# Antibody swaps against a RelE/ParE family toxin

Target, a bacterial type II toxin-antitoxin system RelE/ParE family toxin: MLRWLDAALADLRAIKKYIAEENPDAARRVIASIRSETNILLNQSTIGRVGRIADTRELVMSQYPYIVAYRELNGEVQILAVVHTSRRWPEQLAKTKK

Starting antibody Fv, numbered sequentially along each chain: VH: QVQLKQSGPGLVQPSQSLSITCTVSGFSKTSGPKHWVRQSPGKGLEWLGVIWRDGGTAYNTPFTSRLSINKDNSKSQVFFKMNSLQSNDTAIYYCARYGSLFTAALGYWGQGTLVTVSA VL: DILLTQSPVILSVSPGERVSFSCRASQSIFQQLHWYQQRTNGSPRLLIKYATTLLDGIPSRFSGSGSGTDFTLSINSVESEDIADYYCQQYLYPPITFGAGTKLELK

Predicted complex (target, then binder):
Amino acid sequence: MLRWLDAALADLRAIKKYIAEENPDAARRVIASIRSETNILLNQSTIGRVGRIADTRELVMSQYPYIVAYRELNGEVQILAVVHTSRRWPEQLAKTKK
Amino acid sequence: QVQLKQSGPGLVQPSQSLSITCTVSGFSKTSGPKHWVRQSPGKGLEWLGVIWRDGGTAYNTPFTSRLSINKDNSKSQVFFKMNSLQSNDTAIYYCARYGSLFTAALGYWGQGTLVTVSA
Amino acid sequence: DILLTQSPVILSVSPGERVSFSCRASQSIFQQLHWYQQRTNGSPRLLIKYATTLLDGIPSRFSGSGSGTDFTLSINSVESEDIADYYCQQYLYPPITFGAGTKLELK
Repeated sequence: MLRWLDAALADLRAIKKYIAEENPDAARRVIASIRSETNILLNQSTIGRVGRIADTRELVMSQYPYIVAYRELNGEVQILAVVHTSRRWPEQLAKTKK
Repeated sequence: QVQLKQSGPGLVQPSQSLSITCTVSGFSKTSGPKHWVRQSPGKGLEWLGVIWRDGGTAYNTPFTSRLSINKDNSKSQVFFKMNSLQSNDTAIYYCARYGSLFTAALGYWGQGTLVTVSA
Repeated sequence: DILLTQSPVILSVSPGERVSFSCRASQSIFQQLHWYQQRTNGSPRLLIKYATTLLDGIPSRFSGSGSGTDFTLSINSVESEDIADYYCQQYLYPPITFGAGTKLELK
């Protein structure tokens, strides 16, 4: 009922690589925390705030500067992206719409 | 261990430009974003802008027309420039960075640069 | 912009007393709130990140609580070294914003 799309998995890998430059153990803990906290959406898919993109919602991490963008489609919660709170919503996602 | 050292002028004439250099020393790789914050009696702590690792910038709306932030990674330096200063720009200017790459809270601060804009 | 309202403006206490600092956000910022201490002539010092997480090296007499819009910083037994200004800060919604601060002083 919860699926991580390829773009969101790539975001996790990029975050892990970025943090690991400083602290590999922290990188693993942060990724695990994001995945674990995101599992709340299995039972509470409306808990996230209304997203900036139509038909999406955003789950705010409690202890790290990350937001998980997601949607519910056909009874499935799809994780679309993981973005940093300090960056404005990346226009890069709009550029890859083809 | 990580230190942010600031330089720049203390006294500035009205309408002149302010330039401050923030140098990161210690063992920091300078890979994290660098923020600029000022503190004045009238406005308190006020965020000015940020430069990210890739060189991208964002500025607080009131400053977009007169603020530029640049960097030189090879020297671990960030450059702050603000044009057209007036008396209400008198403040202490700080550079700051996150405490870690997985925290968006400003854990390291420069010593501050007092900037006085004369009448 | 997210407005952070700190109260009171000044707290006057005796050493050993418990004190609490209030920060209220104009809309929910979840737990994306941070607390800073600034002593006279010093730079801001991060005390608590993400509402509740105490930084390494900060005395355990400091604690933070709250989520959503209402946040509290507490010192359970004030010491003379705690005399400073205290600020809250958010960075869920750009731009970064700070509260106006609360001054802690001794009677």

All structures and changes in binding described here are computed predictions, not measurements.

## Variant 1

Heavy S31L (CDR-H1) replaces a serine grazing target Glu21, and light Y91M (CDR-L3) a tyrosine that rests against target Ser86 and hydrogen-bonds to its backbone. How does binding respond?

Result: The pair is predicted to boost binding and becomes the parent. Both new residues make only faint contacts, but light Leu92 now meets target Thr85, perhaps reflecting a better fit along that loop.

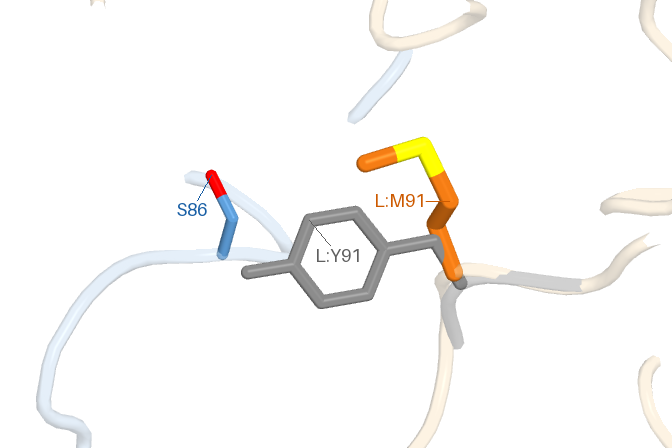
Light Y91M near target Ser86, with the old side chain gray, the new one orange and the target blue. Throughout, dashed lines are the polar contacts of just the one model drawn; some don't hold up in repeat predictions, and the text doesn't count them.

## Variant 2

Heavy T103L (CDR-H3) and light T52K (CDR-L2) change threonines that brush target Pro65 and Gln63, respectively. What follows?

Result: The variant is computed to be unfavorable and is dropped. Heavy Leu103 still only brushes Pro65, and light Lys52 has no lasting partner. These contacts do not explain the loss.

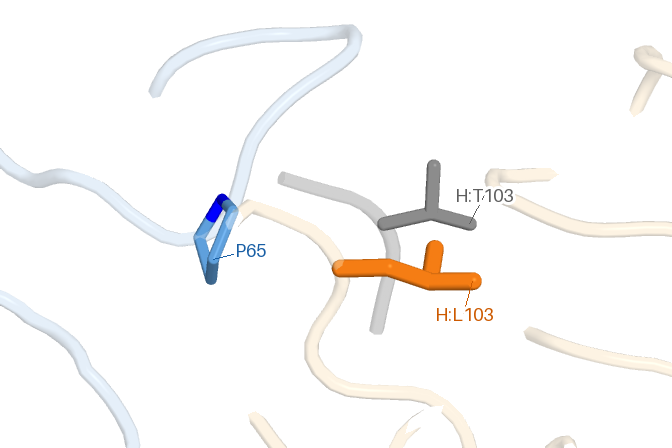
Heavy T103L beside target Pro65.

## Variant 3

Light Gln31 (CDR-L1) lies against target Ser62, and light Tyr50 (CDR-L2) against target Gln63 and Tyr64. What do Q31S and Y50Q do?

Result: They are predicted to diminish binding sharply, so the parent stays. Light Ser31 loses contact and light Thr53 loses its hydrogen bond to target Gln63. Light Gln50 bonds to the Gln63 backbone, probably a poor substitute for the ring's broad surface.

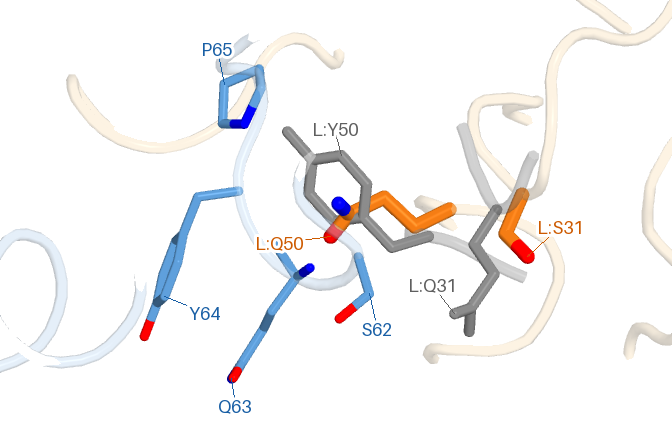
Light Y50Q and Q31S near target Ser62, Gln63, Tyr64 and Pro65.

## Variant 4

Heavy Phe27 (CDR-H1) and Ser100 (CDR-H3) both skim target Glu22. Do F27G and S100T matter?

Result: Computed binding is essentially unchanged, and neither swap is kept. Heavy Gly27 loses touch while Thr100 still skims Glu22. New contacts with target Trp89, Pro90 and Leu93 bring no net benefit.

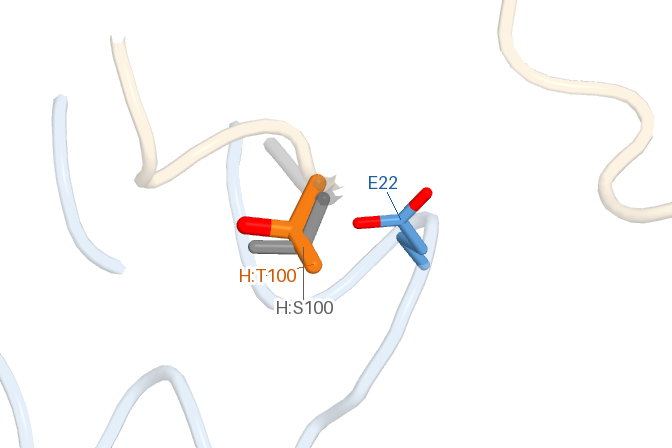
Heavy S100T beside target Glu22.

## Variant 5

Heavy R97N (CDR-H3) replaces an arginine salt-bridged to target Glu22, and light L92G a leucine nestled against target Val60, Ile67 and Thr85. What is the effect?

Result: The combination is computed to be unfavorable and is discarded. Heavy Asn97 has no stable partner, light Gly92 hardly reaches the target, and the pose shifts. Losing the charge pair, the hydrophobic contact or both is the likely cause.

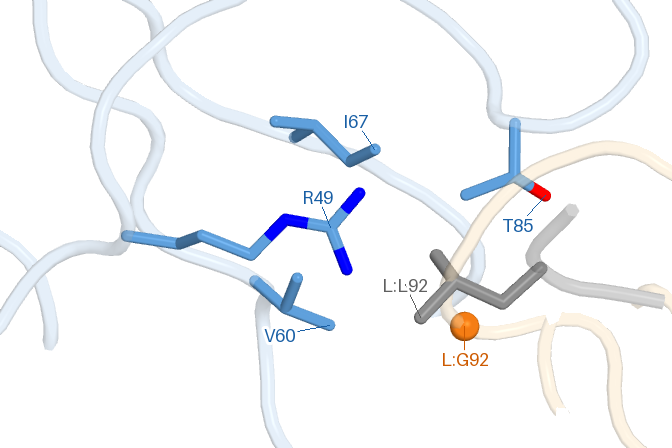
Light L92G near target Arg49, Val60, Ile67 and Thr85.

## Variant 6

Heavy Tyr98 (CDR-H3) hydrogen-bonds to target Ser86, while light Tyr93 (CDR-L3) leans on and hydrogen-bonds to target Arg49. How do heavy Y98N and light Y93F fare?

Result: Predicted binding diminishes, and the parent stands. Heavy Asn98 loses contact, and light Phe93 stays against Arg49 without a hydroxyl to bond with. Either loss could contribute.

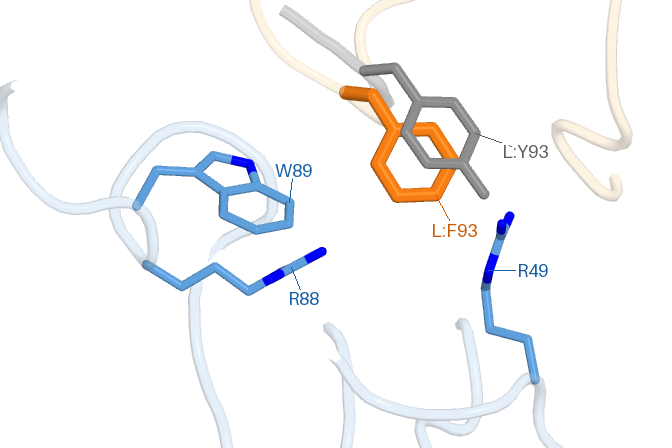
Light Y93F near target Arg49, Arg88 and Trp89.

## Variant 7

Heavy R53K (CDR-H2) alters a salt bridge partner of target Glu21, and light Y50I replaces the ring against target Gln63 and Tyr64. Which way does binding move?

Result: This variant is computed to be strongly unfavorable and is dropped. Heavy Lys53 keeps the bridge, but light Ile50 makes little contact. The pose shifts and CDR-L1 loses packing against target Arg49, Val60 and Ser62, suggesting that the tyrosine helps seat the light chain.

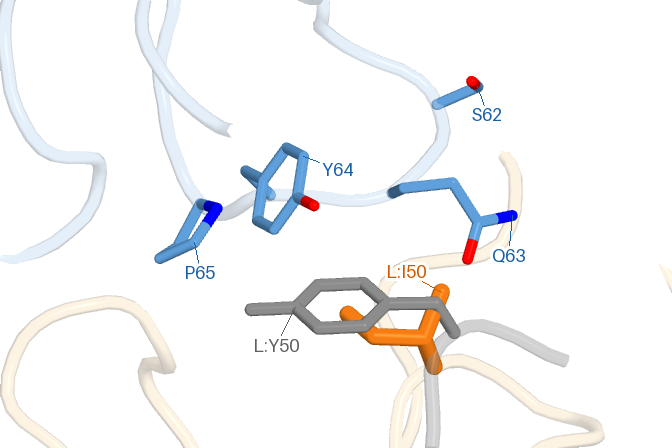
Light Y50I near target Ser62, Gln63, Tyr64 and Pro65.

## Variant 8

Heavy Trp52 (CDR-H2) grazes target Ser86, and heavy Phe102 (CDR-H3) sits among target Ile19, Ala26, Val30 and Tyr64. What happens with W52L and F102S?

Result: Together they are predicted to boost binding, giving a new parent. Heavy Ser102 retains only Ile19, and heavy Tyr98 loses its hydrogen bond. However, heavy Leu52 meets target Pro90, heavy Arg53 meets target Tyr18, and heavy Ser28 bonds to target Glu22. Less bulk may let the heavy chain settle differently.

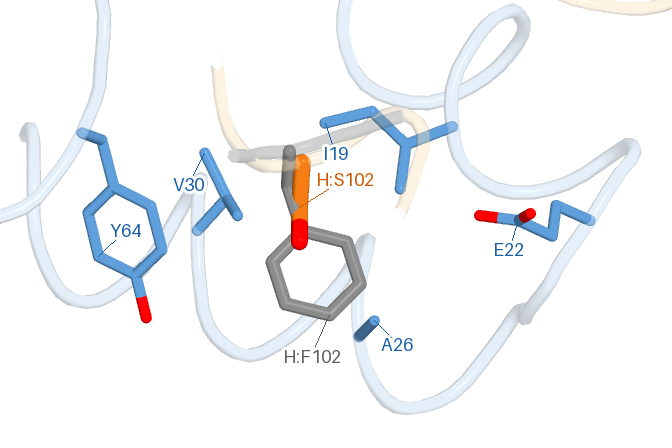
Heavy F102S near target Ile19, Glu22, Ala26, Val30 and Tyr64.

## Variant 9

Heavy Arg53 touches target Tyr18 and bridges to Glu21, while light Tyr93 lies against and bonds to target Arg49. What comes of heavy R53H with light Y93L?

Result: The pair is computed to be unfavorable and is not kept. Heavy His53 finds no steady partner, and light Leu93 only brushes target Arg49 and Trp89. As in variant 6, losing the light-chain tyrosine may be costly.

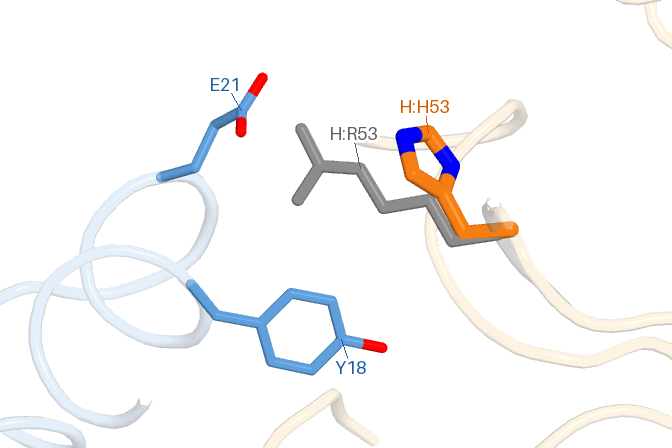
Heavy R53H near target Tyr18 and Glu21.

## Variant 10

Heavy R53H again replaces the arginine at target Tyr18 and Glu21, now with light I96H (CDR-L3), whose isoleucine contacts target Trp89. How does this pairing do?

Result: It is computed to be favorable and becomes the parent. In a shifted pose, heavy His53 and Pro33 meet target Tyr18, heavy Leu52 meets target Arg87, and heavy Tyr98 meets target His84. Light His96 only skims target Thr85 and Ser86. Given variant 9, the value of heavy His53 seems to depend on its context.

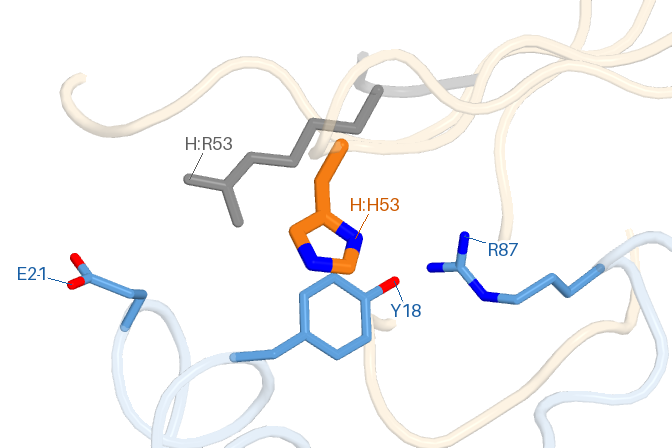
Heavy R53H near target Tyr18, Glu21 and Arg87.

## Variant 11

Heavy Ala104 (CDR-H3) rests on target Pro65, and light Thr53 (CDR-L2) hydrogen-bonds to target Gln63. What do heavy A104G and light T53H change?

Result: Predicted binding holds level, and the parent remains. Heavy Gly104 nearly loses Pro65, while light His53 packs against Gln63 instead of bonding. The effects may be small or may cancel.

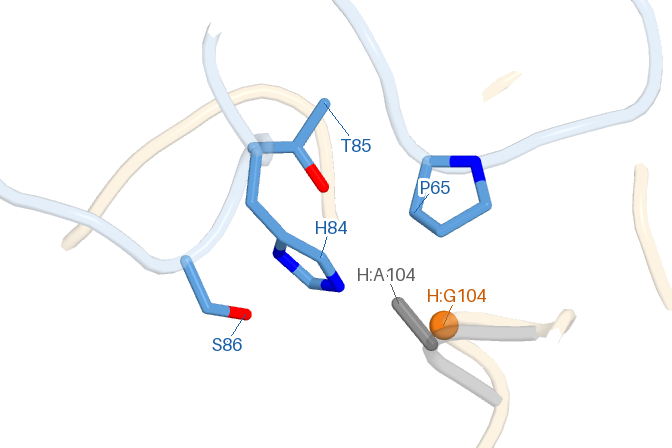
Heavy A104G near target Pro65, His84, Thr85 and Ser86.

## Variant 12

Heavy His53 lies against target Tyr18, and heavy Thr103 brushes target Pro65. What is the effect of H53R with T103S?

Result: These swaps are predicted to diminish binding and are discarded. Heavy Arg53 keeps Tyr18 and restores the bridge to target Glu21, and heavy Ser103 still brushes Pro65. Heavy Pro33 loses Tyr18, which may outweigh the bridge.

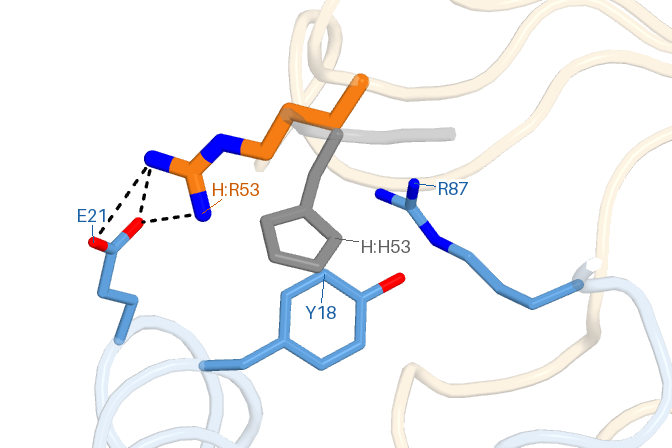
Heavy H53R near target Tyr18, Glu21 and Arg87.

## Variant 13

Heavy Leu101 (CDR-H3) contacts target Tyr18 and Glu22, its backbone bonding to the latter, and light Thr53 bonds to target Gln63. How do heavy L101G and light T53R fare?

Result: The variant is computed to be unfavorable, leaving the parent in place. Light Arg53 engages Gln63 more extensively, but heavy Gly101 makes only glancing contacts and heavy Pro33 loses Tyr18. The leucine probably anchors CDR-H3 on this helix.

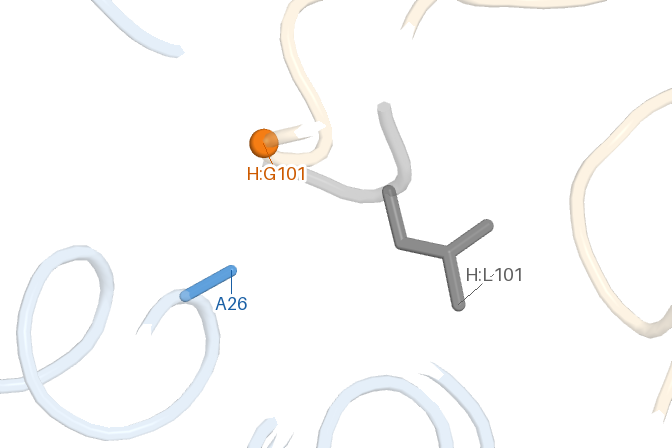
Heavy L101G near target Ala26, with the old binder laid onto the new pose.

## Variant 14

Heavy F27I replaces a ring skimming target Glu22, and light T53S a threonine bonded to target Gln63. Does binding respond?

Result: The pair is computed to be neutral and is not carried forward. Heavy Ile27 has no lasting contact. Light Ser53 keeps the hydrogen bond, so the threonine's methyl appears dispensable.

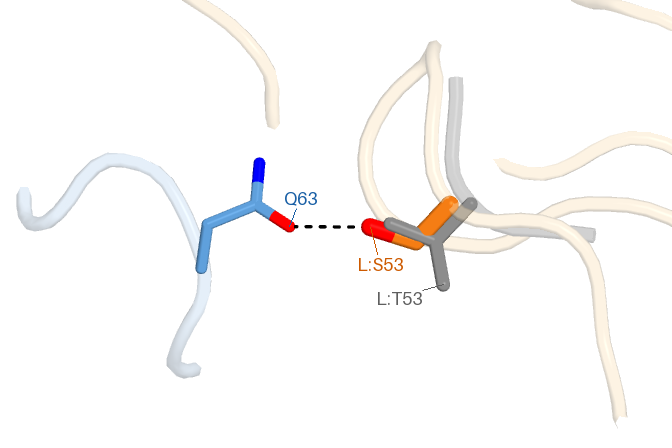
Light T53S beside target Gln63.

## Variant 15

Heavy Ser100 grazes target Glu22, and light Tyr50 covers target Gln63 and Tyr64. What follows from heavy S100Y and light Y50W?

Result: Binding is predicted to diminish, so the parent stays. Heavy Tyr100 still only grazes Glu22. Light Trp50 adds target Pro65, but light Gln32 loses target Val60 and Met61, and heavy Pro33 loses target Tyr18. The extra bulk may displace these neighbors.

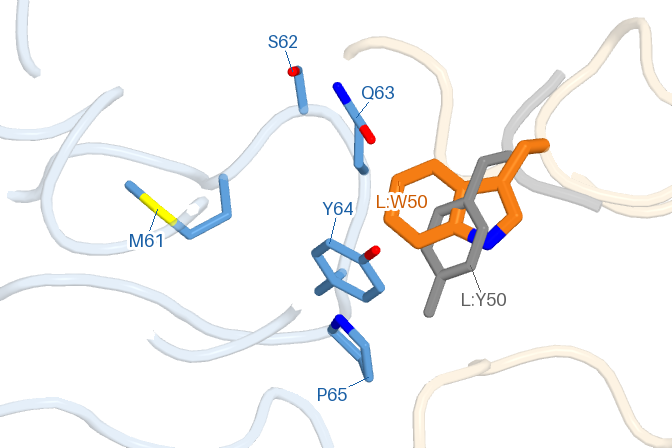
Light Y50W near target Met61, Ser62, Gln63, Tyr64 and Pro65.

## Variant 16

Heavy L101H replaces the leucine at target Tyr18 and Glu22, and light Q31Y a glutamine now just brushing target Ser62 and Gln63. What happens?

Result: The swaps are computed to be unfavorable and are dropped. Heavy His101 keeps the old contacts, reaches target Ile19 and bonds to the Tyr18 backbone. Light Tyr31 gains nothing, and light Thr53 loses its bond to Gln63. The contacts offer no clear explanation.

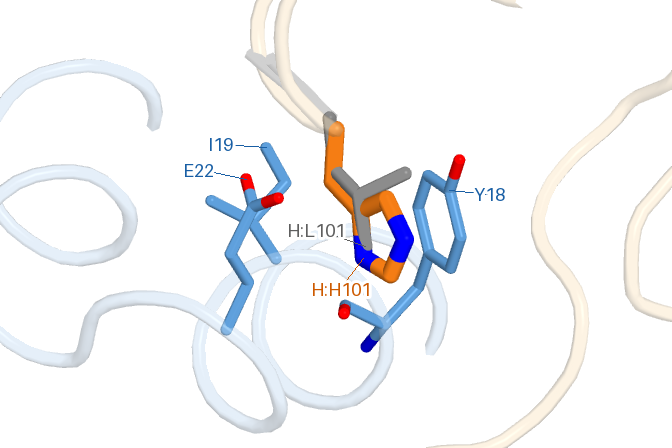
Heavy L101H near target Tyr18, Ile19 and Glu22.

## Variant 17

Heavy His53 rests on target Tyr18, and light Gln31 brushes target Ser62 and Gln63. How do heavy H53K and light Q31R compare with the parent?

Result: They are predicted to diminish binding and are not kept. Heavy Lys53 adds a bridge to target Glu21, and light Arg31 bonds to the Ser62 backbone. Light Thr53 loses its bond to Gln63, as with every swap of light Gln31, hinting that this glutamine supports the local arrangement.

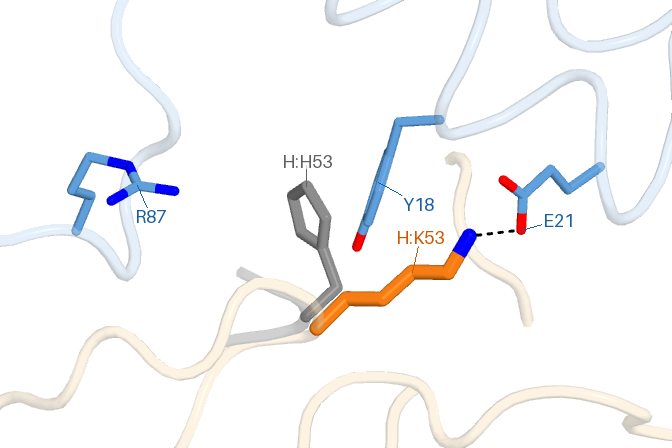
Heavy H53K near target Tyr18, Glu21 and Arg87.

## What this target wants from a binder

The best design is variant 10, predicted to bind far better than the start. It carries heavy S31L, W52L, R53H and F102S with light Y91M and I96H. All arrived in pairs, so none earns individual credit.

Final sequence: VH: QVQLKQSGPGLVQPSQSLSITCTVSGFSKTLGPKHWVRQSPGKGLEWLGVILHDGGTAYNTPFTSRLSINKDNSKSQVFFKMNSLQSNDTAIYYCARYGSLSTAALGYWGQGTLVTVSA VL: DILLTQSPVILSVSPGERVSFSCRASQSIFQQLHWYQQRTNGSPRLLIKYATTLLDGIPSRFSGSGSGTDFTLSINSVESEDIADYYCQQMLYPPHTFGAGTKLELK

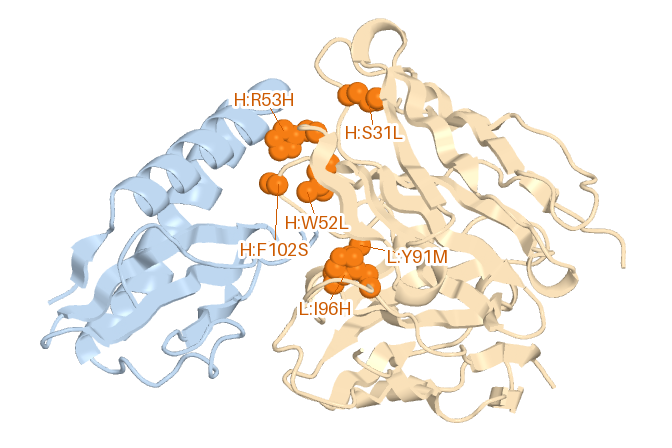
The final complex, with the target pale blue, the binder pale orange and side chains that differ from the start as orange spheres.

At the target's Tyr18–Glu22 helix, the predictions favor packing from heavy Pro33, His53 and Leu101, a small heavy Ser102 at Ile19, and positively charged heavy Arg97 opposite Glu22. Along target His84–Arg88, the favored model uses heavy Tyr98 and Leu52, with acidic heavy Asp54 bridging to Arg87.

Across target Val60–Tyr64, the predictions favor aromatic light Tyr50, hydrophobic light Phe30 and Leu92, and polar light Gln31 and Gln32. They also favor keeping light Tyr93, which ends up against target Arg52. Heavy position 27 and light position 53 appear more tolerant.

The predictions argue against replacing light Tyr50, reducing heavy Leu101 or light Leu92 to glycine, and restoring a salt bridge to target Glu21 in the final pose. Added contacts alone are an unreliable guide, since several variants gain them yet lose predicted binding.